Mutating a nanobody against a SpoIIAA-like protein

The target is a SpoIIAA-like protein from Hyphomicrobiales: MLAIEKQEEDRVFVHLCGPLNADLMQAGLEDLIEAAEDLTNGTMLYVIDDFEWPTAGALAVELKMMPDLLRLLGKFRKCAVLCDAGWIRKVAEIEGMLIPGLEIKSFVSKDREAAENWLTRA

The starting nanobody, numbered sequentially rather than by an antibody scheme, is: QVQLQESGGGLVQAGGSLRLSCAASGSVSSLMIMGWYRQAPGKQRELVAVIVEDVIEYADSVKGRFTISRDNAKNTVYLQMDSLRPEDTAVYYCNAVDPLNPSLQYWGQGTQVTVSS

Nothing here has been measured; all structures and effects on binding are computed predictions.

What does P102F+L104G do to binding? Binding is predicted to be enhanced, and this mutant becomes the baseline. In the binder's CDR3 loop, Pro102 only grazes the target's Trp53 and Glu95, whereas Phe102 rests against target Phe51, Trp53 and Val91. Position 104 makes no lasting contact as either leucine or glycine. An aromatic ring filling a hydrophobic patch is the likely explanation, though the two mutations are not tested separately.

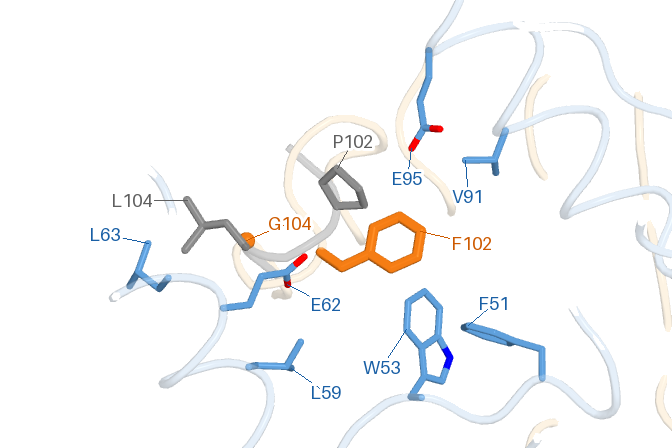
P102F+L104G near target Phe51, Trp53 and Val91, with old side chains gray, new ones orange and target residues blue. Each close-up shows one of several predicted models, with close polar atoms joined by dashes; the text counts only contacts that most of the models share.

Is E53F+F102G expected to raise or lower affinity? It is expected to lower it sharply. Glu53, in the binder's CDR2, forms a salt bridge with target Lys90 and leans on Ile94. Phenylalanine cannot pair with that charge, and glycine at 102 removes the ring from the hydrophobic patch. The mutant cannot be placed reliably on the target, and either loss could be responsible.

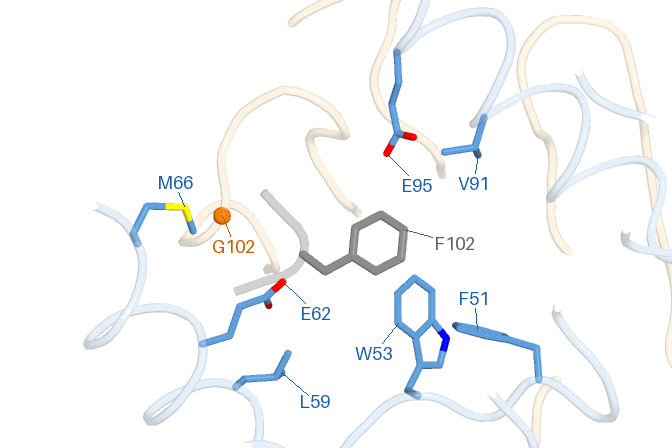
F102G laid onto the baseline's pose, near target Phe51, Trp53 and Val91.

If only improvements are worth making, does F102G+S103A qualify? It doesn't; predicted binding falls steeply, with no dependable model of the complex. The binder's Ser103 merely brushes target Leu59, Glu62 and Leu63, so alanine seems to have little to disturb. Losing Phe102 is the more plausible cause, and glycine may also loosen the loop.

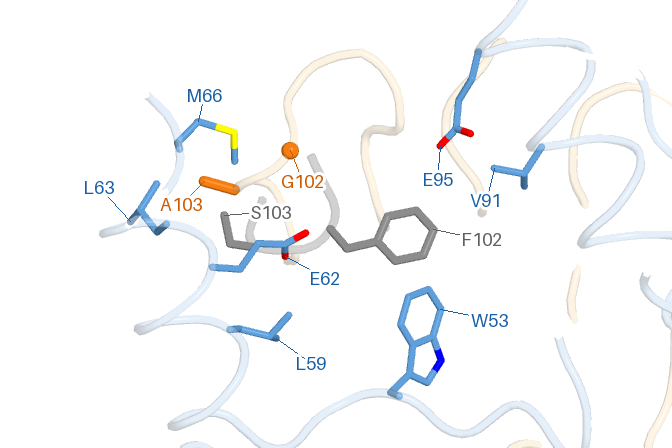
F102G+S103A laid onto the baseline's pose, near target Trp53, Glu62 and Val91.

What is the likely effect of V55W+P99L? Likely a large loss in binding. Val55 in CDR2 fits against target Gly86, Trp87 and Lys90, while Pro99 in CDR3 sits on target Ile94. The new contacts are uncertain, but tryptophan may be too bulky so close to the helix, and leucine gives up proline's restraint on the backbone.

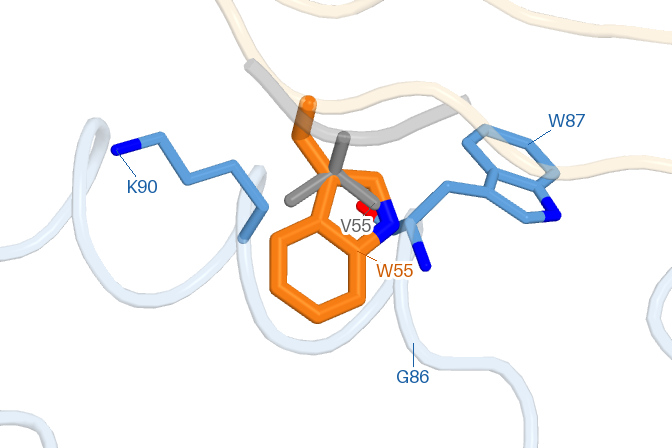
V55W beside target Gly86, Trp87 and Lys90.

How does binding respond to L31P+E57D? It is predicted to be essentially unaltered, so the baseline stays. In CDR1, Leu31 touches target Ile94 and Leu98, and proline keeps only Ile94. In CDR2, Glu57 lies against target Ala85 and Trp87 and hydrogen-bonds to the Gly86 backbone, while the shorter aspartate keeps only Trp87. The lost contacts appear dispensable here.

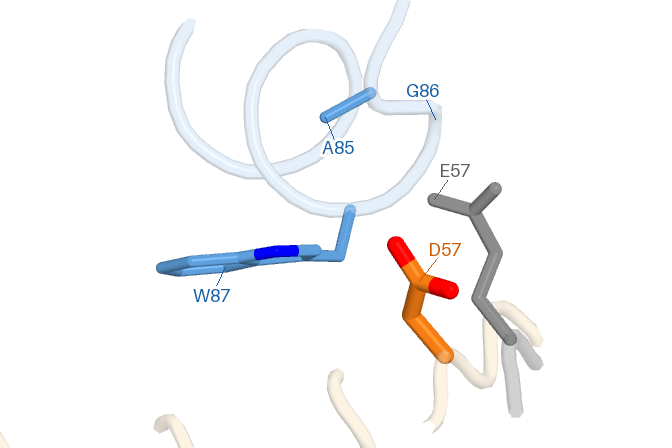
E57D beside target Ala85, Gly86 and Trp87.

Should V52A+N101D enhance or reduce affinity? It is expected to reduce it greatly, and no trustworthy pose emerges. The binder's Val52 nestles among target Trp87, Lys90 and Val91, where the smaller alanine would probably leave a gap. Binder Asn101 only skims target Met66, but aspartate would bring a charge near that nonpolar side chain and could share the blame.

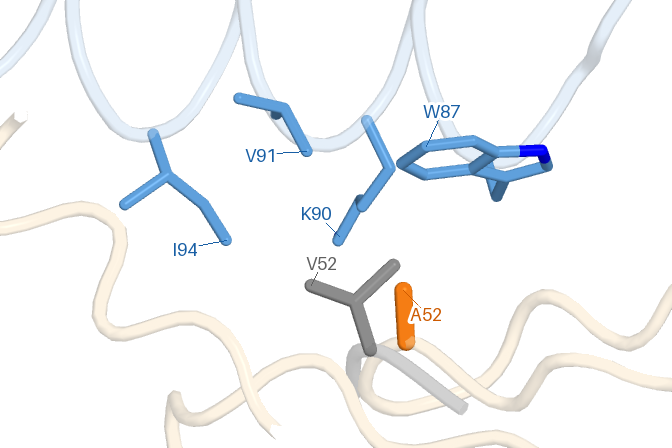
V52A among target Trp87, Lys90, Val91 and Ile94.

On a budget limited to better binders, does V55E+E57I make the cut? It doesn't; computed binding drops a long way. This CDR2 mutant puts a charge where valine covers target Gly86 and Trp87, and a hydrocarbon where glutamate accepts a backbone hydrogen bond. With the bound arrangement unresolved, mismatched polarity is only an inference, but the nearby target Lys90 evidently does not rescue the pair.

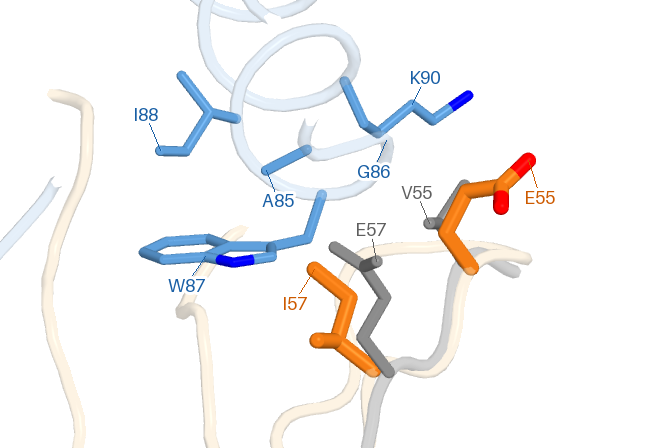
V55E+E57I laid onto the baseline's pose, near target Gly86, Trp87 and Lys90.

What is E53I+V55L likely to do? Likely weaken binding severely, leaving no clear placement on the target. Isoleucine at binder position 53 might still meet target Ile94, but it cannot form the salt bridge to Lys90. Leucine at 55 remains hydrophobic, yet its extra length may fit poorly against the helix.

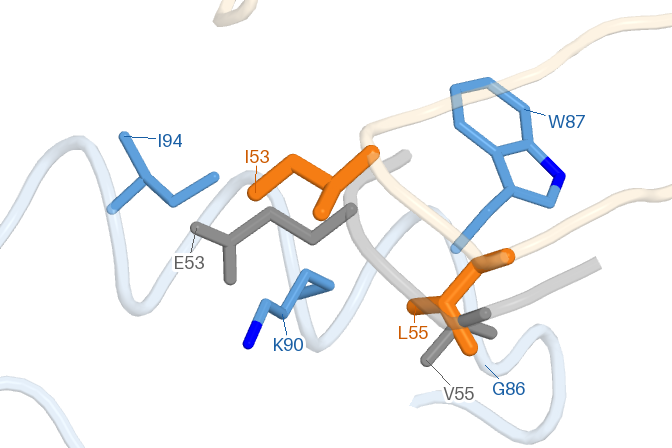
E53I+V55L near target Gly86, Trp87, Lys90 and Ile94.

What is the consequence of N101F+S103A? Predicted binding is about the same, and neither mutation is kept. Where binder Asn101 hardly reaches target Met66, Phe101 packs against Met66 and Leu73, and its backbone hydrogen-bonds to Glu95. Ala103 remains at the fringe. Binder Gln105 gains contact with target Trp53, while binder Leu100 loses Glu95. The gains may be offset by the cost of rearranging the loop.

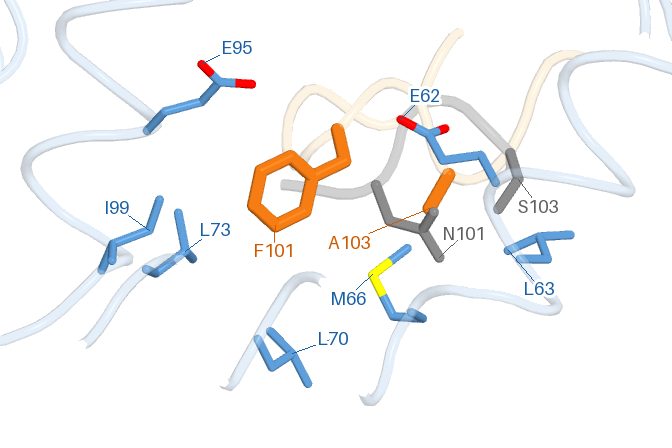
N101F+S103A near target Glu62, Met66, Leu73 and Glu95.

Is E57D+G104L expected to be affinity-enhancing or affinity-reducing? It is expected to be enhancing, and both mutations enter the baseline. Binder Asp57 keeps target Trp87 but gives up Ala85 and the Gly86 hydrogen bond. The restored Leu104 has no stable contact, and binder Phe102 slips off target Val91. The contacts do not explain the gain, though replacing a flexible glycine may steady CDR3.

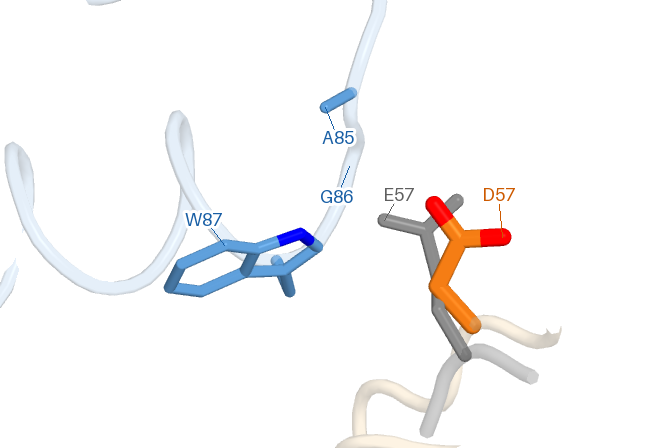
E57D next to target Ala85, Gly86 and Trp87.

Does V50G+F102I qualify as an improvement worth paying for? It doesn't; predicted binding goes far down, and the complex cannot be modelled with confidence. Glycine removes the CDR2 side chain that rests on target Trp87. Isoleucine at 102 is still hydrophobic, but lacks the flat ring that meets target Phe51 and Trp53. Packing probably suffers at both sites.

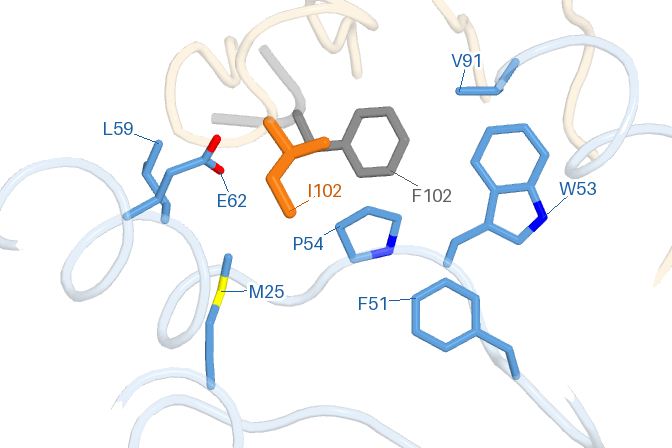
F102I near target Phe51, Trp53 and Val91.

What probably follows from N101F+S103M? A large predicted loss in binding. The binder's Met103 packs against target Leu59 and Leu63, which serine only brushed, but Phe101 finds no lasting partner and Phe102 loses target Phe51. Accommodating larger neighbours may pull the ring at 102 partly out of its patch.

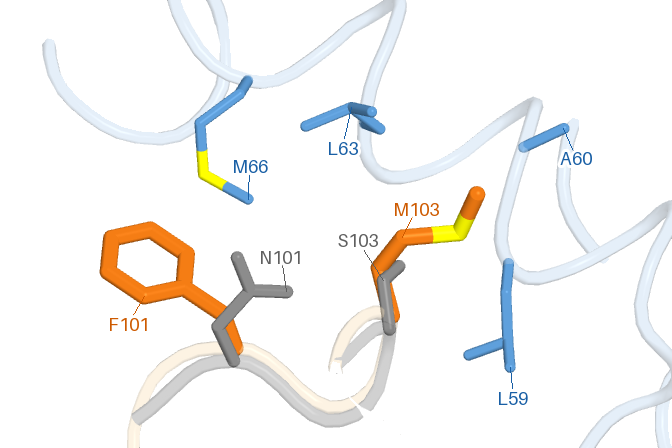
N101F+S103M near target Leu59, Leu63 and Met66.

How does L100F+S103A affect binding? Binding is predicted to be reduced. The binder's Leu100 lies on target Glu95, Leu98 and Ile99, and phenylalanine trades Ile99 for Ile94. Ala103 settles against target Leu59 and Leu63. Binder Met32 and Gln105 also gain contacts, but Leu31 and Pro99 lose target Ile94, and Phe102 exchanges target Phe51 for Val91. The rearranged loops seem to fit less well overall.

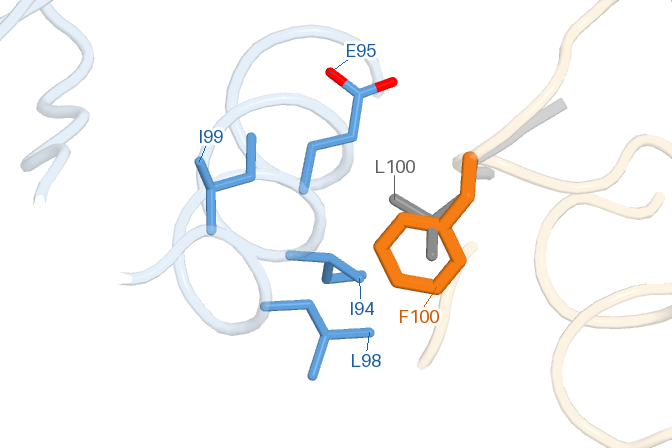
L100F beside target Ile94, Glu95, Leu98 and Ile99.

Would V52N+S103Y strengthen or weaken affinity? It is expected to weaken it greatly. Asparagine puts a polar amide where binder Val52 meets target Trp87, Lys90 and Val91, and tyrosine needs much more room than serine beside target Leu59 and Leu63. Either could hurt, but there is no reliable structure to decide between them.

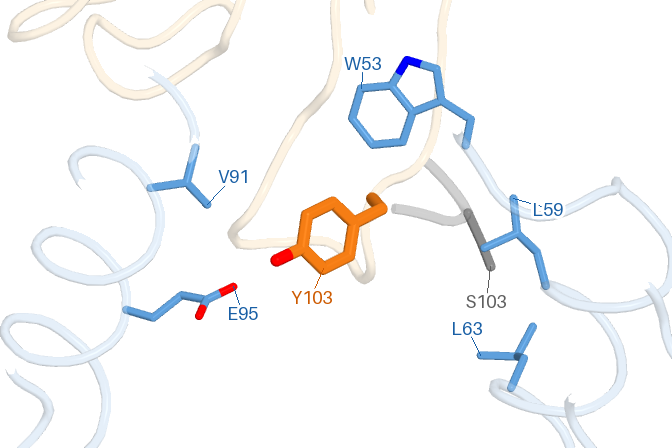
S103Y laid onto the baseline's pose, near target Trp53, Leu59 and Leu63.

With funds only for gains in binding, does I33V+Q105P qualify? It does; predicted binding goes up, and this becomes the baseline. In CDR1, the smaller Val33 keeps target Trp87 and releases Val91. In CDR3, Pro105 sits against target Trp53 and Leu59, which glutamine scarcely reached. Binder Val52 loses Val91, but Phe102 adds target Trp87 and Val91, and Ser103 hydrogen-bonds to target Glu62. Together, the mutations may make room for the ring and brace its loop.

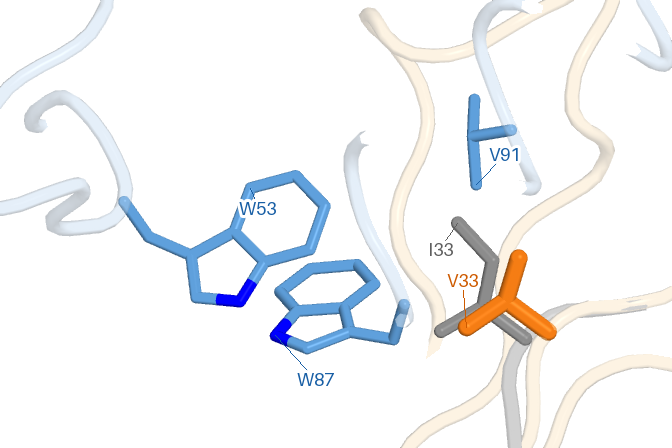
I33V near target Trp53, Trp87 and Val91.

What is the likely result of P99Y+L104I? Likely a heavy loss in binding. The binder's Tyr99 contacts target Leu98 in place of proline's Ile94, while Ile104 keeps the contact with target Leu63 that leucine makes in this baseline. Binder Val52 regains Val91, but Leu100 loses target Glu95 and Leu98, and Ser103 loses Leu63. This suggests that Pro99 helps hold CDR3 in shape.

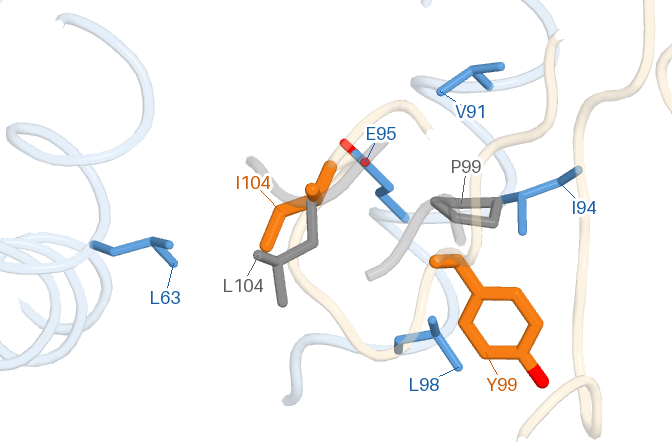
P99Y+L104I near target Leu63, Ile94 and Leu98.

What does D98E+L100E mean for binding? No real change is predicted, and the baseline stands. Binder position 98 has no steady contact with either acid. Glu100 only grazes target Leu98, giving up leucine's packing on Glu95, Leu98 and Ile99. That packing may contribute little, perhaps because it lies at an edge where a charged side chain can turn toward water.

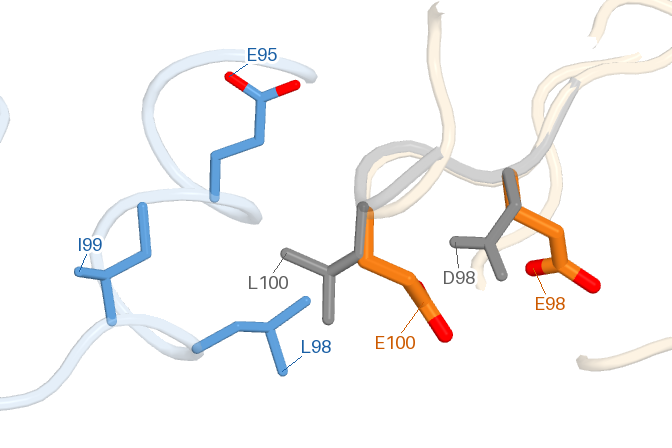
D98E+L100E near target Glu95, Leu98 and Ile99.

Is V55I+F102L expected to enhance affinity or reduce it? It is expected to reduce it. The binder's Ile55 preserves valine's contacts with target Gly86 and Lys90. Leu102, however, holds only target Val91, losing Phe51, Trp53 and Trp87. The missing aromatic packing is the likelier cause, although an effect of Ile55 cannot be excluded.

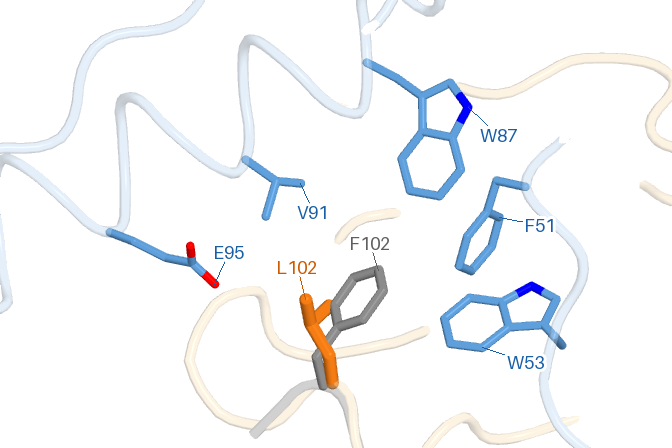
F102L among target Phe51, Trp53, Trp87 and Val91.

Which design comes out best? It carries I33V+E57D+P102F+Q105P, with Leu104 restored, and is predicted to bind far better than the start. Its interface is modelled with confidence, and in this structure binder Asp57 hydrogen-bonds to the backbone of target Gly86 and Trp87.

Its sequence is: QVQLQESGGGLVQAGGSLRLSCAASGSVSSLMVMGWYRQAPGKQRELVAVIVEDVIDYADSVKGRFTISRDNAKNTVYLQMDSLRPEDTAVYYCNAVDPLNFSLPYWGQGTQVTVSS

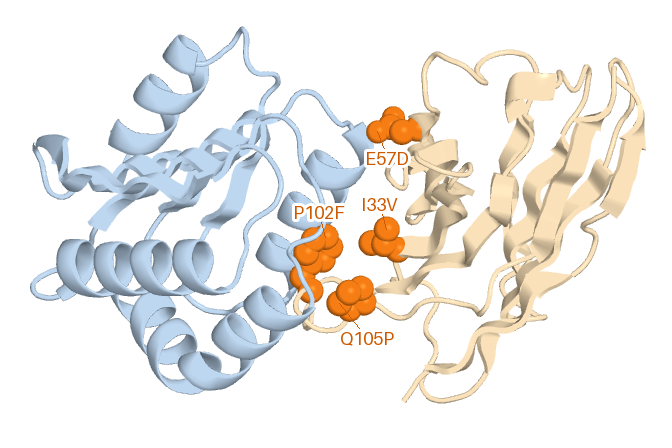
The final complex, with the target pale blue, the binder pale orange and side chains that differ from the start as orange spheres.

What does this target want from a binder? The predictions favor an aromatic ring at binder position 102, reaching target Phe51, Trp53, Trp87 and Val91. Around it, binder Tyr37, Val97, Pro105 and Trp107 enclose target Trp53, and compact hydrophobic side chains at 33, 50, 52 and 55 cover the helix bearing Trp87 and Lys90. They also favor acids at binder positions 53 and 54 to pair with Lys90, an acid at 57 for the target backbone, proline at 99 against Ile94, and a small residue at 103, where serine can bond to Glu62.

The predictions disfavor replacing Phe102 with glycine or an aliphatic residue, removing the charge at binder position 53, shrinking the valines at 50 and 52, placing polar residues at 52 or 55, replacing Pro99, and adding bulk at 55 or 103. Each of these changes comes paired with another, so the individual preferences are inferred, and extra contacts alone do not ensure better predicted binding.